User: The target is the endonuclease YncB (thermonuclease family) from Rhodobacterales.

Target sequence: MLPAFLLVLLGLWLYDPDTLKQATARVQTSTVQSVDPNRMTVVDGDTVRLAGETIRLVGFDTPETYRAQCNAERARGDAATERLRELLARASSARLAYLPRRDQYGRDLAQLMLDGQDVADVMVGEGLARRYSGGQRQSWC

Starting binder: DIEEVKRLISEMKKVLKTGKGKDVRLNWRGYKILVRLEKSDKEDEVNVYLVPAEDNVTLEVLKALVEDMKALKAFDFEVEYN

Structure prediction before any mutation:
């Protein structure tokens, strides 16, 4: 006659922690493209256009301009937009690393590096943007 | 550097648990690699995008990183090199 705690331990042992090992990591690499910075146009502080395609720059979020919810957001978004224009105008080289999917709005998703520096790091480090990895955006108001 | 890979695996587990995506900046074997983590729509799956942060991060470097990740045996890996 097995004691009840042995049956519980057997049940815990049969409830295999391999459930965590069954979790899947789907790994993909980015497609990298070298680009002339002068061929990109700025839509707003985290969005550019290249060859008719709209690209959302990943890793950061800037305040809205056109769809700003308050005057403070619009002013901060205008500052971020102008700074991105300055960064592109002064860059010698640009590299886009595309994610293999588009966002819910049909935009390309890419990291932008200017002269070997991730634009997200520049914009966040200057207080013009916040780190962003998806999910609900924080208000700028 | 095994410490960087362990940190990445830990962040992947957090994304599964919370559903909140995250960008992880690795400095692995002297290479700067941005790893974008997203919870998949599928149950118990995390999307892992390897984004070179500098020009010397070649496909061979990324393959070596993935092999170090697999060696920790924390996930089943489905890998597509683009």
């Amino acid at each position: 006659m097995l004691p009840a705690f042995l049956l519980v331990l057997l049940g815990l042992w049969l409830y295999d922690p391999d459930t965590l090992k069954q979790a899947t990591a789907r790994v993909q690499t980015s497609t990298v493209q070298s680009v002339d910075p002068n061929r990109m146009t700025v839509v707003d502080g985290d969005t550019v256009r290249l060859a008719g395609e709209t690209i959302r720059l990943v890793g950061f979020d800037t305040p809205e301009t056109y769809r700003a919810q308050c005057n403070a957001e619009r002013a901060r978004g205008d500052a971020a937009t102008e700074r991105l224009r300055e960064l592109l105008a002064r860059a010698s080289s640009a590299r886009l690393a595309y994610l293999p999917r588009r966002d819910q709005y049909g935009r390309d998703l890419a990291q932008l590096m200017l002269d070997g520096q991730d634009v997200a790091d520049v914009m966040v480090g200057e207080g013009l943007a916040r780190r962003y990895s998806g999910g609900q955006r924080q208000s700028w108001c | 550097d095994i410490e960087e890979v362990k940190r990445l695996i830990s962040e992947m587990k957090k994304v599964l648990k919370t559903g909140k995506g995250k960008d992880v900046r690795l400095n692995w074997r002297g290479y700067k690699i941005l790893v974008r983590l997203e919870k998949s729509d599928k149950e118990d799956e995390v999307n892992v995008y390897l984004v070179p942060a500098e020009d010397n991060v070649t496909l061979e470097v990324l393959k070596a990183l993935v092999e170090d990740m697999k060696a920790l045996k924390a996930f089943d890996f489905e890998v597509e090199y683009n």

Advisor: All structures and binding effects here are model predictions, and experiments might show something different.

User: Round 1 is R25E. What does the binder's R25 touch, and how does the substitution fare?

Advisor: R25 forms salt bridges with the target's D118 and D121, although it also lies near the positive R131. The variant is a poorer predicted binder, so the starting design remains the parent. E25 loses the bridges and puts a negative charge beside D121, probably trading attraction for repulsion.

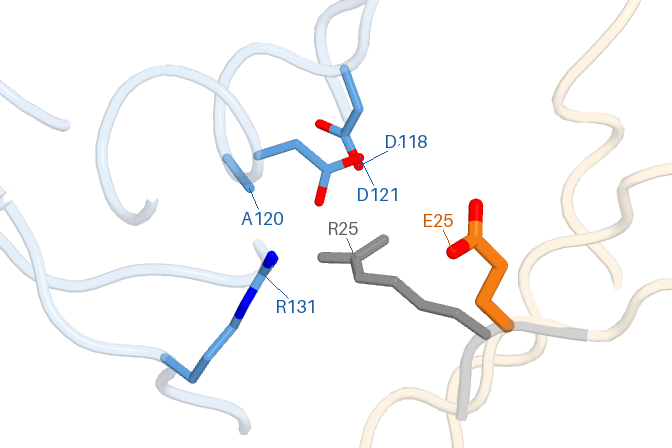
R25E near the target's D118, D121 and R131, with the old side chain gray, the new one orange and target residues blue. These views use one predicted model apiece and draw its polar contacts as dashes; only those that persist from model to model count as bonds in the text.

User: What about A53K/E80R in round 2?

Advisor: A53, in a binder loop, only grazes the target's Q111, M113 and G116. E80 hydrogen-bonds to the target's Q28 and pairs its backbone with V27 and T29. This design ranks far higher and becomes the parent. K53 forms salt bridges with the target's D118 and D121, while the binder's R25 gives up D118. R80 keeps only the backbone pairing. Lysine reaching the acidic patch is the likeliest explanation, though neither substitution is tested alone.

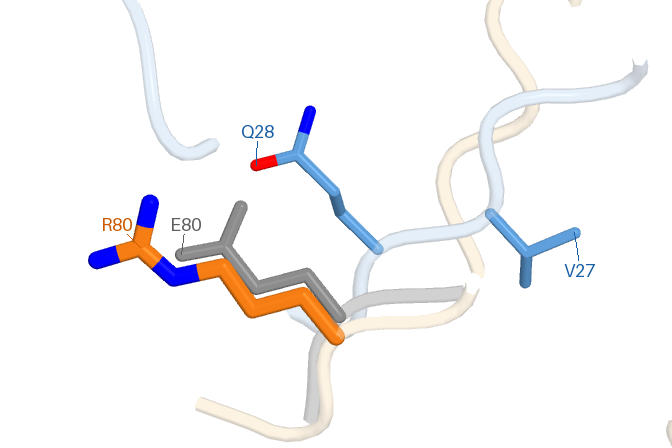
E80R beside the target's V27 and Q28.

User: Round 3 tries K53Y/E78L.

Advisor: K53 holds those new salt bridges. E78 pairs along the target's A25 and V27, touches T24 and forms a salt bridge with R26. The result is a much poorer predicted binder. Y53 rests against the target's Q111 and D118, and L78 keeps the strand pairing, but neither carries a charge. Losing salt bridges at both sites plausibly explains the drop, even though the binder's R25 regains D118.

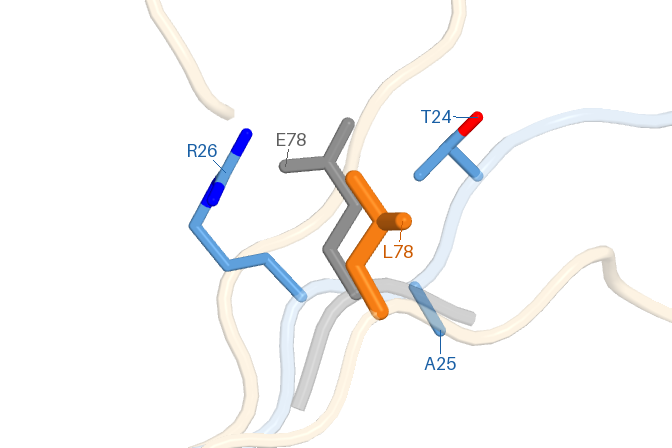
E78L with the target's T24, A25 and R26.

User: And K73A/V79I in round 4?

Advisor: K73, in a loop, brushes the target's Q22, and V79, on the binder's fourth strand, sits against the target's V27. The pair ranks far lower. A73 remains marginal, I79 hardly reaches V27, and the binder's V46 loses contact with the target's A25. The larger isoleucine may disturb how the strands fit together, but its effect cannot be separated from the loss of lysine.

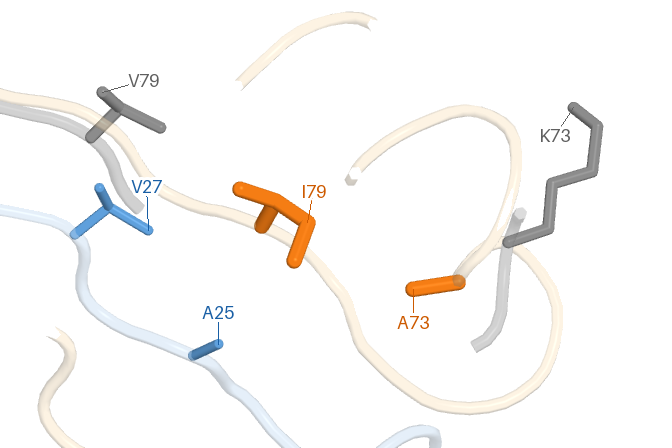
V79I and K73A, with the target's A25 and V27 drawn and the old binder laid onto the new pose.

User: How does round 5 go, with D23E/Y81F?

Advisor: D23, on the binder's first strand, touches the target's S133, and Y81 lies against the target's T29. Together the substitutions give a far poorer predicted binder. E23 adds a hydrogen bond from its backbone to S133, and F81 still meets T29, but the binder's R80 loses its backbone bond to T29. The end of the strand pairing may be loosening.

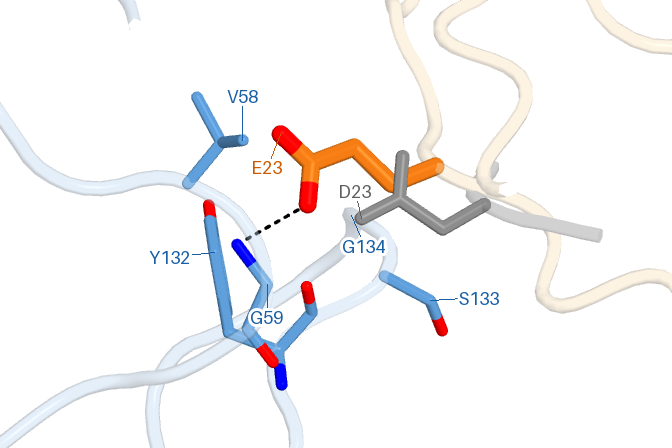
D23E among the target's V58, G59, Y132, S133 and G134.

User: Round 6 takes D23E alone.

Advisor: Starting again from D23 against the target's S133, this variant ranks lower. E23 only skims the target's G59, Y132 and S133, so the shorter aspartate seems to fit better. The drop is smaller than in round 5, suggesting that removing the hydroxyl of Y81 carries a cost of its own there.

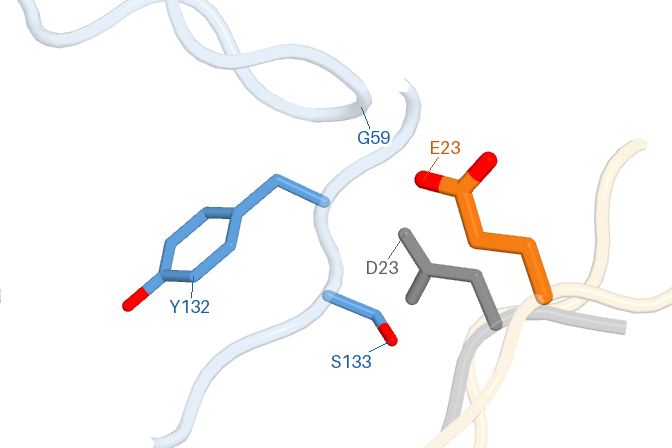
D23E near the target's G59, Y132 and S133.

User: What happens with R25I/L50H in round 7?

Advisor: In this parent, R25 lies against the target's R131. L50, on the third strand, contacts the target's V27 and pairs its backbone with Q28 and S30. The variant is a poorer predicted binder. I25 has no lasting contact, and H50 keeps the pairing but leaves V27. The binder's L62 and Y81 also come away from the target's T29. The more polar histidine may weaken this nonpolar cluster, though R25I could contribute.

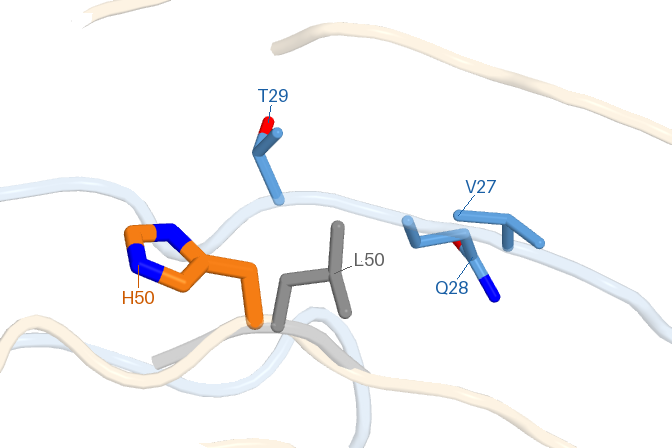
L50H beside the target's V27, Q28 and T29.

User: Round 8 is G21P.

Advisor: G21, in a binder loop, makes only a glancing contact with the target's S133. The substitution ranks higher, and this design becomes the parent. P21 settles against the target's S133, G134 and G135, and the backbone of the binder's D23 hydrogen-bonds to S133. Proline probably stiffens the loop while offering a compact surface to the exposed glycine backbone. The gain comes despite the binder's E78 losing its salt bridge with R26.

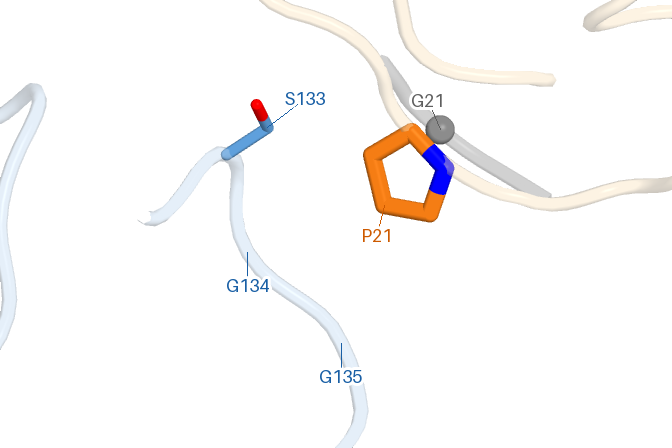
G21P with the target's S133, G134 and G135.

User: What does P21M/F77G do in round 9?

Advisor: P21 has the loop contact just described, and F77, on the fourth strand, covers the target's A25 and V27. This pair ranks far lower. No reliable bound arrangement emerges, so there are no new contacts to read. Glycine removes a large nonpolar side chain and tends to destabilize strands, while methionine gives up proline's rigidity. Either could matter.

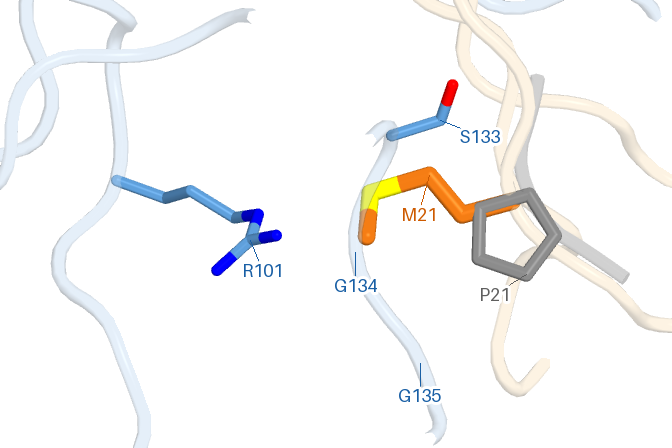
P21M near the target's R101 and S133 to G135, with the variant laid onto the earlier design's pose.

User: Round 10 combines R36W/F75I.

Advisor: R36, on the second strand, touches the target's V58 and S133 and hydrogen-bonds to the backbone of Y132. F75 spreads over the target's A23, T24 and A25. The combination is a much poorer predicted binder. W36 meets L99 and S133 but loses V58 and the hydrogen bond, I75 no longer reaches A25, and the binder's P21 slips off S133. Crowding by tryptophan and reduced coverage by isoleucine are both plausible causes.

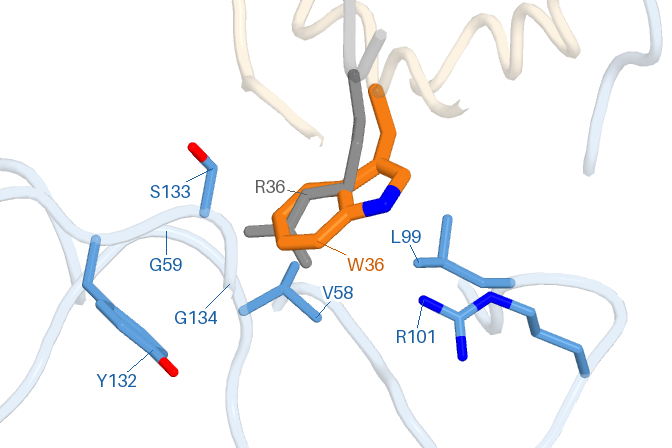
R36W among the target's V58, L99, Y132 and S133.

User: And E45K in round 11?

Advisor: E45, on the third strand, lies against the target's T24 and R26. Reversing its charge makes the design rank far lower. K45 keeps T24 but brings a positive charge close to R26. Repulsion is the likely cause, and a restored salt bridge from the binder's E78 to R26 does not make up for it.

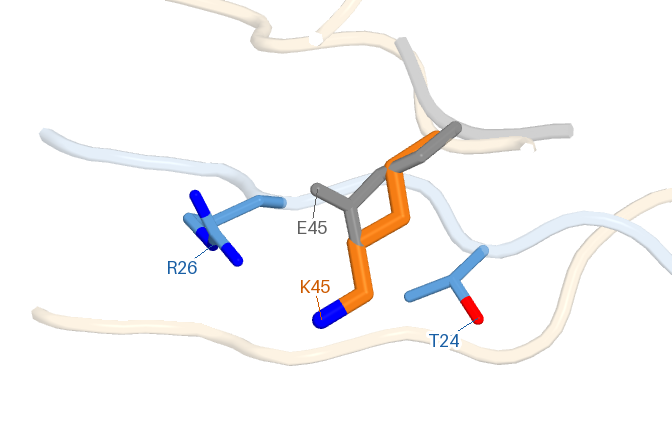
E45K beside the target's T24 and R26.

User: How about P52F in round 12?

Advisor: P52 ends the third strand, where its backbone hydrogen-bonds to the target's R95 and Q111. The variant is a far poorer predicted binder. F52 loses those bonds and makes only faint contact with Q111 and M113. Proline likely holds the backbone in a shape that suits these partners, which a bigger side chain cannot replace.

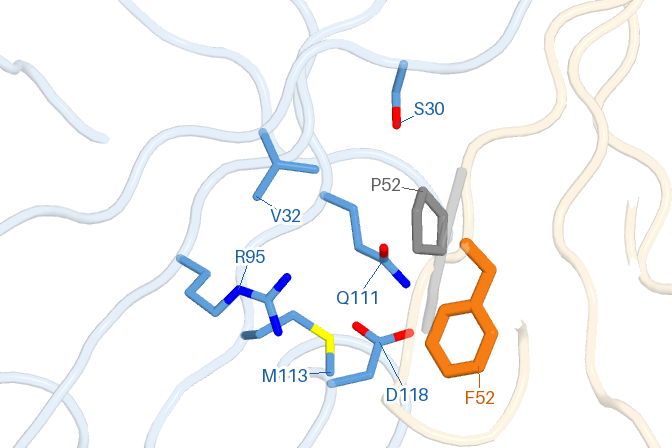
P52F near the target's R95, Q111 and M113.

User: Round 13 tries L62F.

Advisor: L62 reaches from the binder's second helix to the target's T29. The design ranks about level with the parent, which is kept. F62 makes the same contact, and the binder's L50 now touches T29 too. The site seems to accept either nonpolar side chain without rewarding extra size.

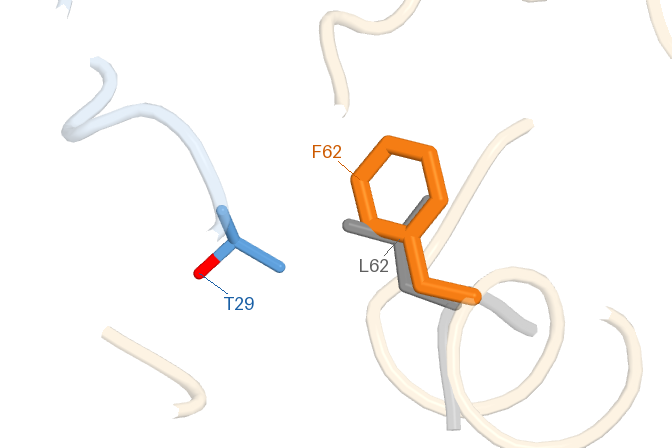
L62F next to the target's T29.

User: What follows from V46E in round 14?

Advisor: V46 pairs its backbone with the target's T24 and R26 and rests against A25. With glutamate, the design ranks far lower. The complex cannot be modelled with confidence. Valine suits a strand and a nonpolar neighbor, whereas glutamate probably forces a charge into a sheltered spot.

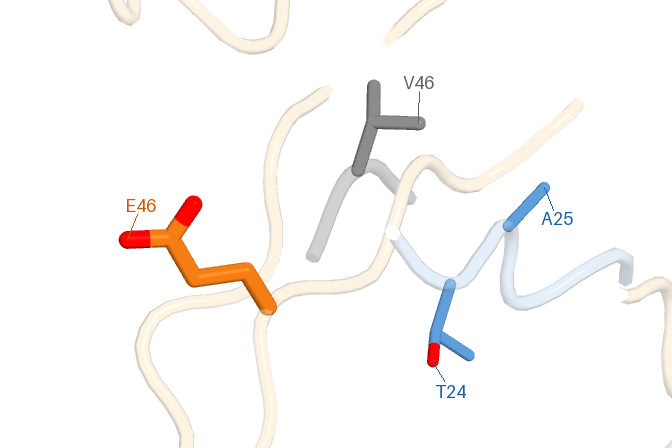
V46E by the target's T24 and A25, with the variant laid onto the earlier design's pose.

User: Round 15 is L59R/L62K.

Advisor: Both leucines are in the second helix. L59 has no persistent contact with the target, while L62 meets the target's T29. This is a much poorer predicted binder. Its placement on the target is uncertain. Charged side chains might disrupt the contact with T29 or the binder's own packing, and the two effects cannot be told apart.

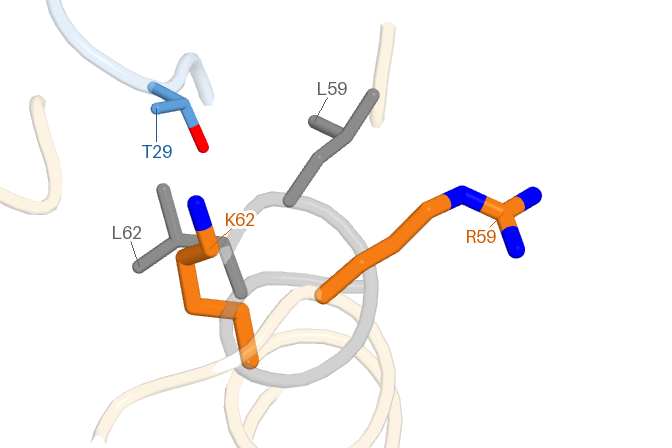
L62K and L59R, with the target's T29 drawn.

User: And R36I in round 16?

Advisor: R36 touches the target's V58 and S133 and bonds to the backbone of Y132. The ranking is essentially unchanged, and the parent stays. I36 gives up the hydrogen bond but sits against the target's V58 and L99, so nonpolar contact apparently compensates. Losing arginine is therefore unlikely by itself to explain round 10.

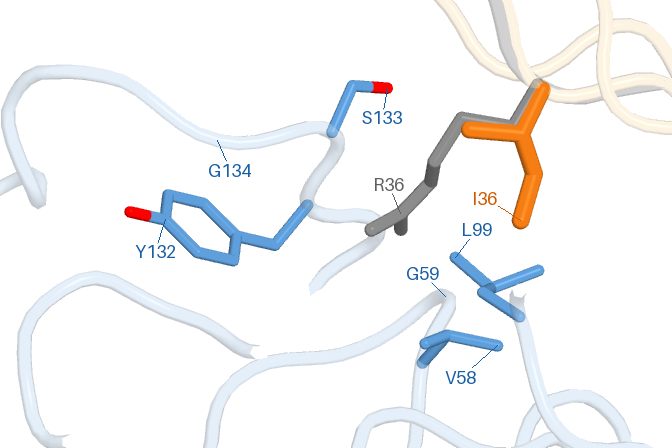
R36I among the target's V58, L99, Y132 and S133.

User: Which design comes out best, and what does this target want?

Advisor: The round 8 design, carrying G21P/A53K/E80R, is a far better predicted binder than the start, and its interface is modelled with confidence.

Final sequence: DIEEVKRLISEMKKVLKTGKPKDVRLNWRGYKILVRLEKSDKEDEVNVYLVPKEDNVTLEVLKALVEDMKALKAFDFEVRYN

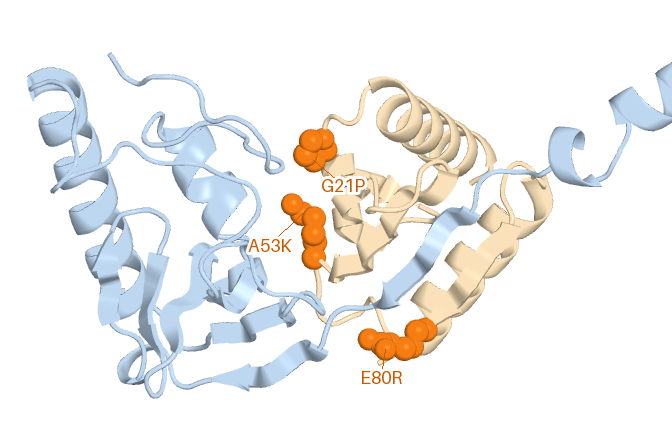
The final complex, with the target pale blue, the binder pale orange and side chains that differ from the start as orange spheres.

The predictions favor a binder that pairs strands along both sides of the target's stretch from A23 to S30, here using positions 44 to 50 and 76 to 80. Nonpolar side chains cover the target's A25 and V27, with valine at 46 and, on the evidence of paired substitutions, L50, F75, F77 and V79 worth keeping. Leucine or phenylalanine at 62 suits the target's T29, alongside the binder's Y81.

Around this core, the predictions favor complementary charges, with lysine at 53 facing the target's D118 and D121, and glutamate at 45 beside R26. Proline suits both 21, against the target's S133 to G135, and 52, near R95 and Q111. Aspartate is preferred to glutamate at 23, while 36 accepts arginine or isoleucine.

They disfavor an acid at 25 or 46, lysine at 45 and phenylalanine at 52. Glycine at 77, tryptophan at 36 and charges at 59 and 62 also look risky, though each appears only alongside another substitution.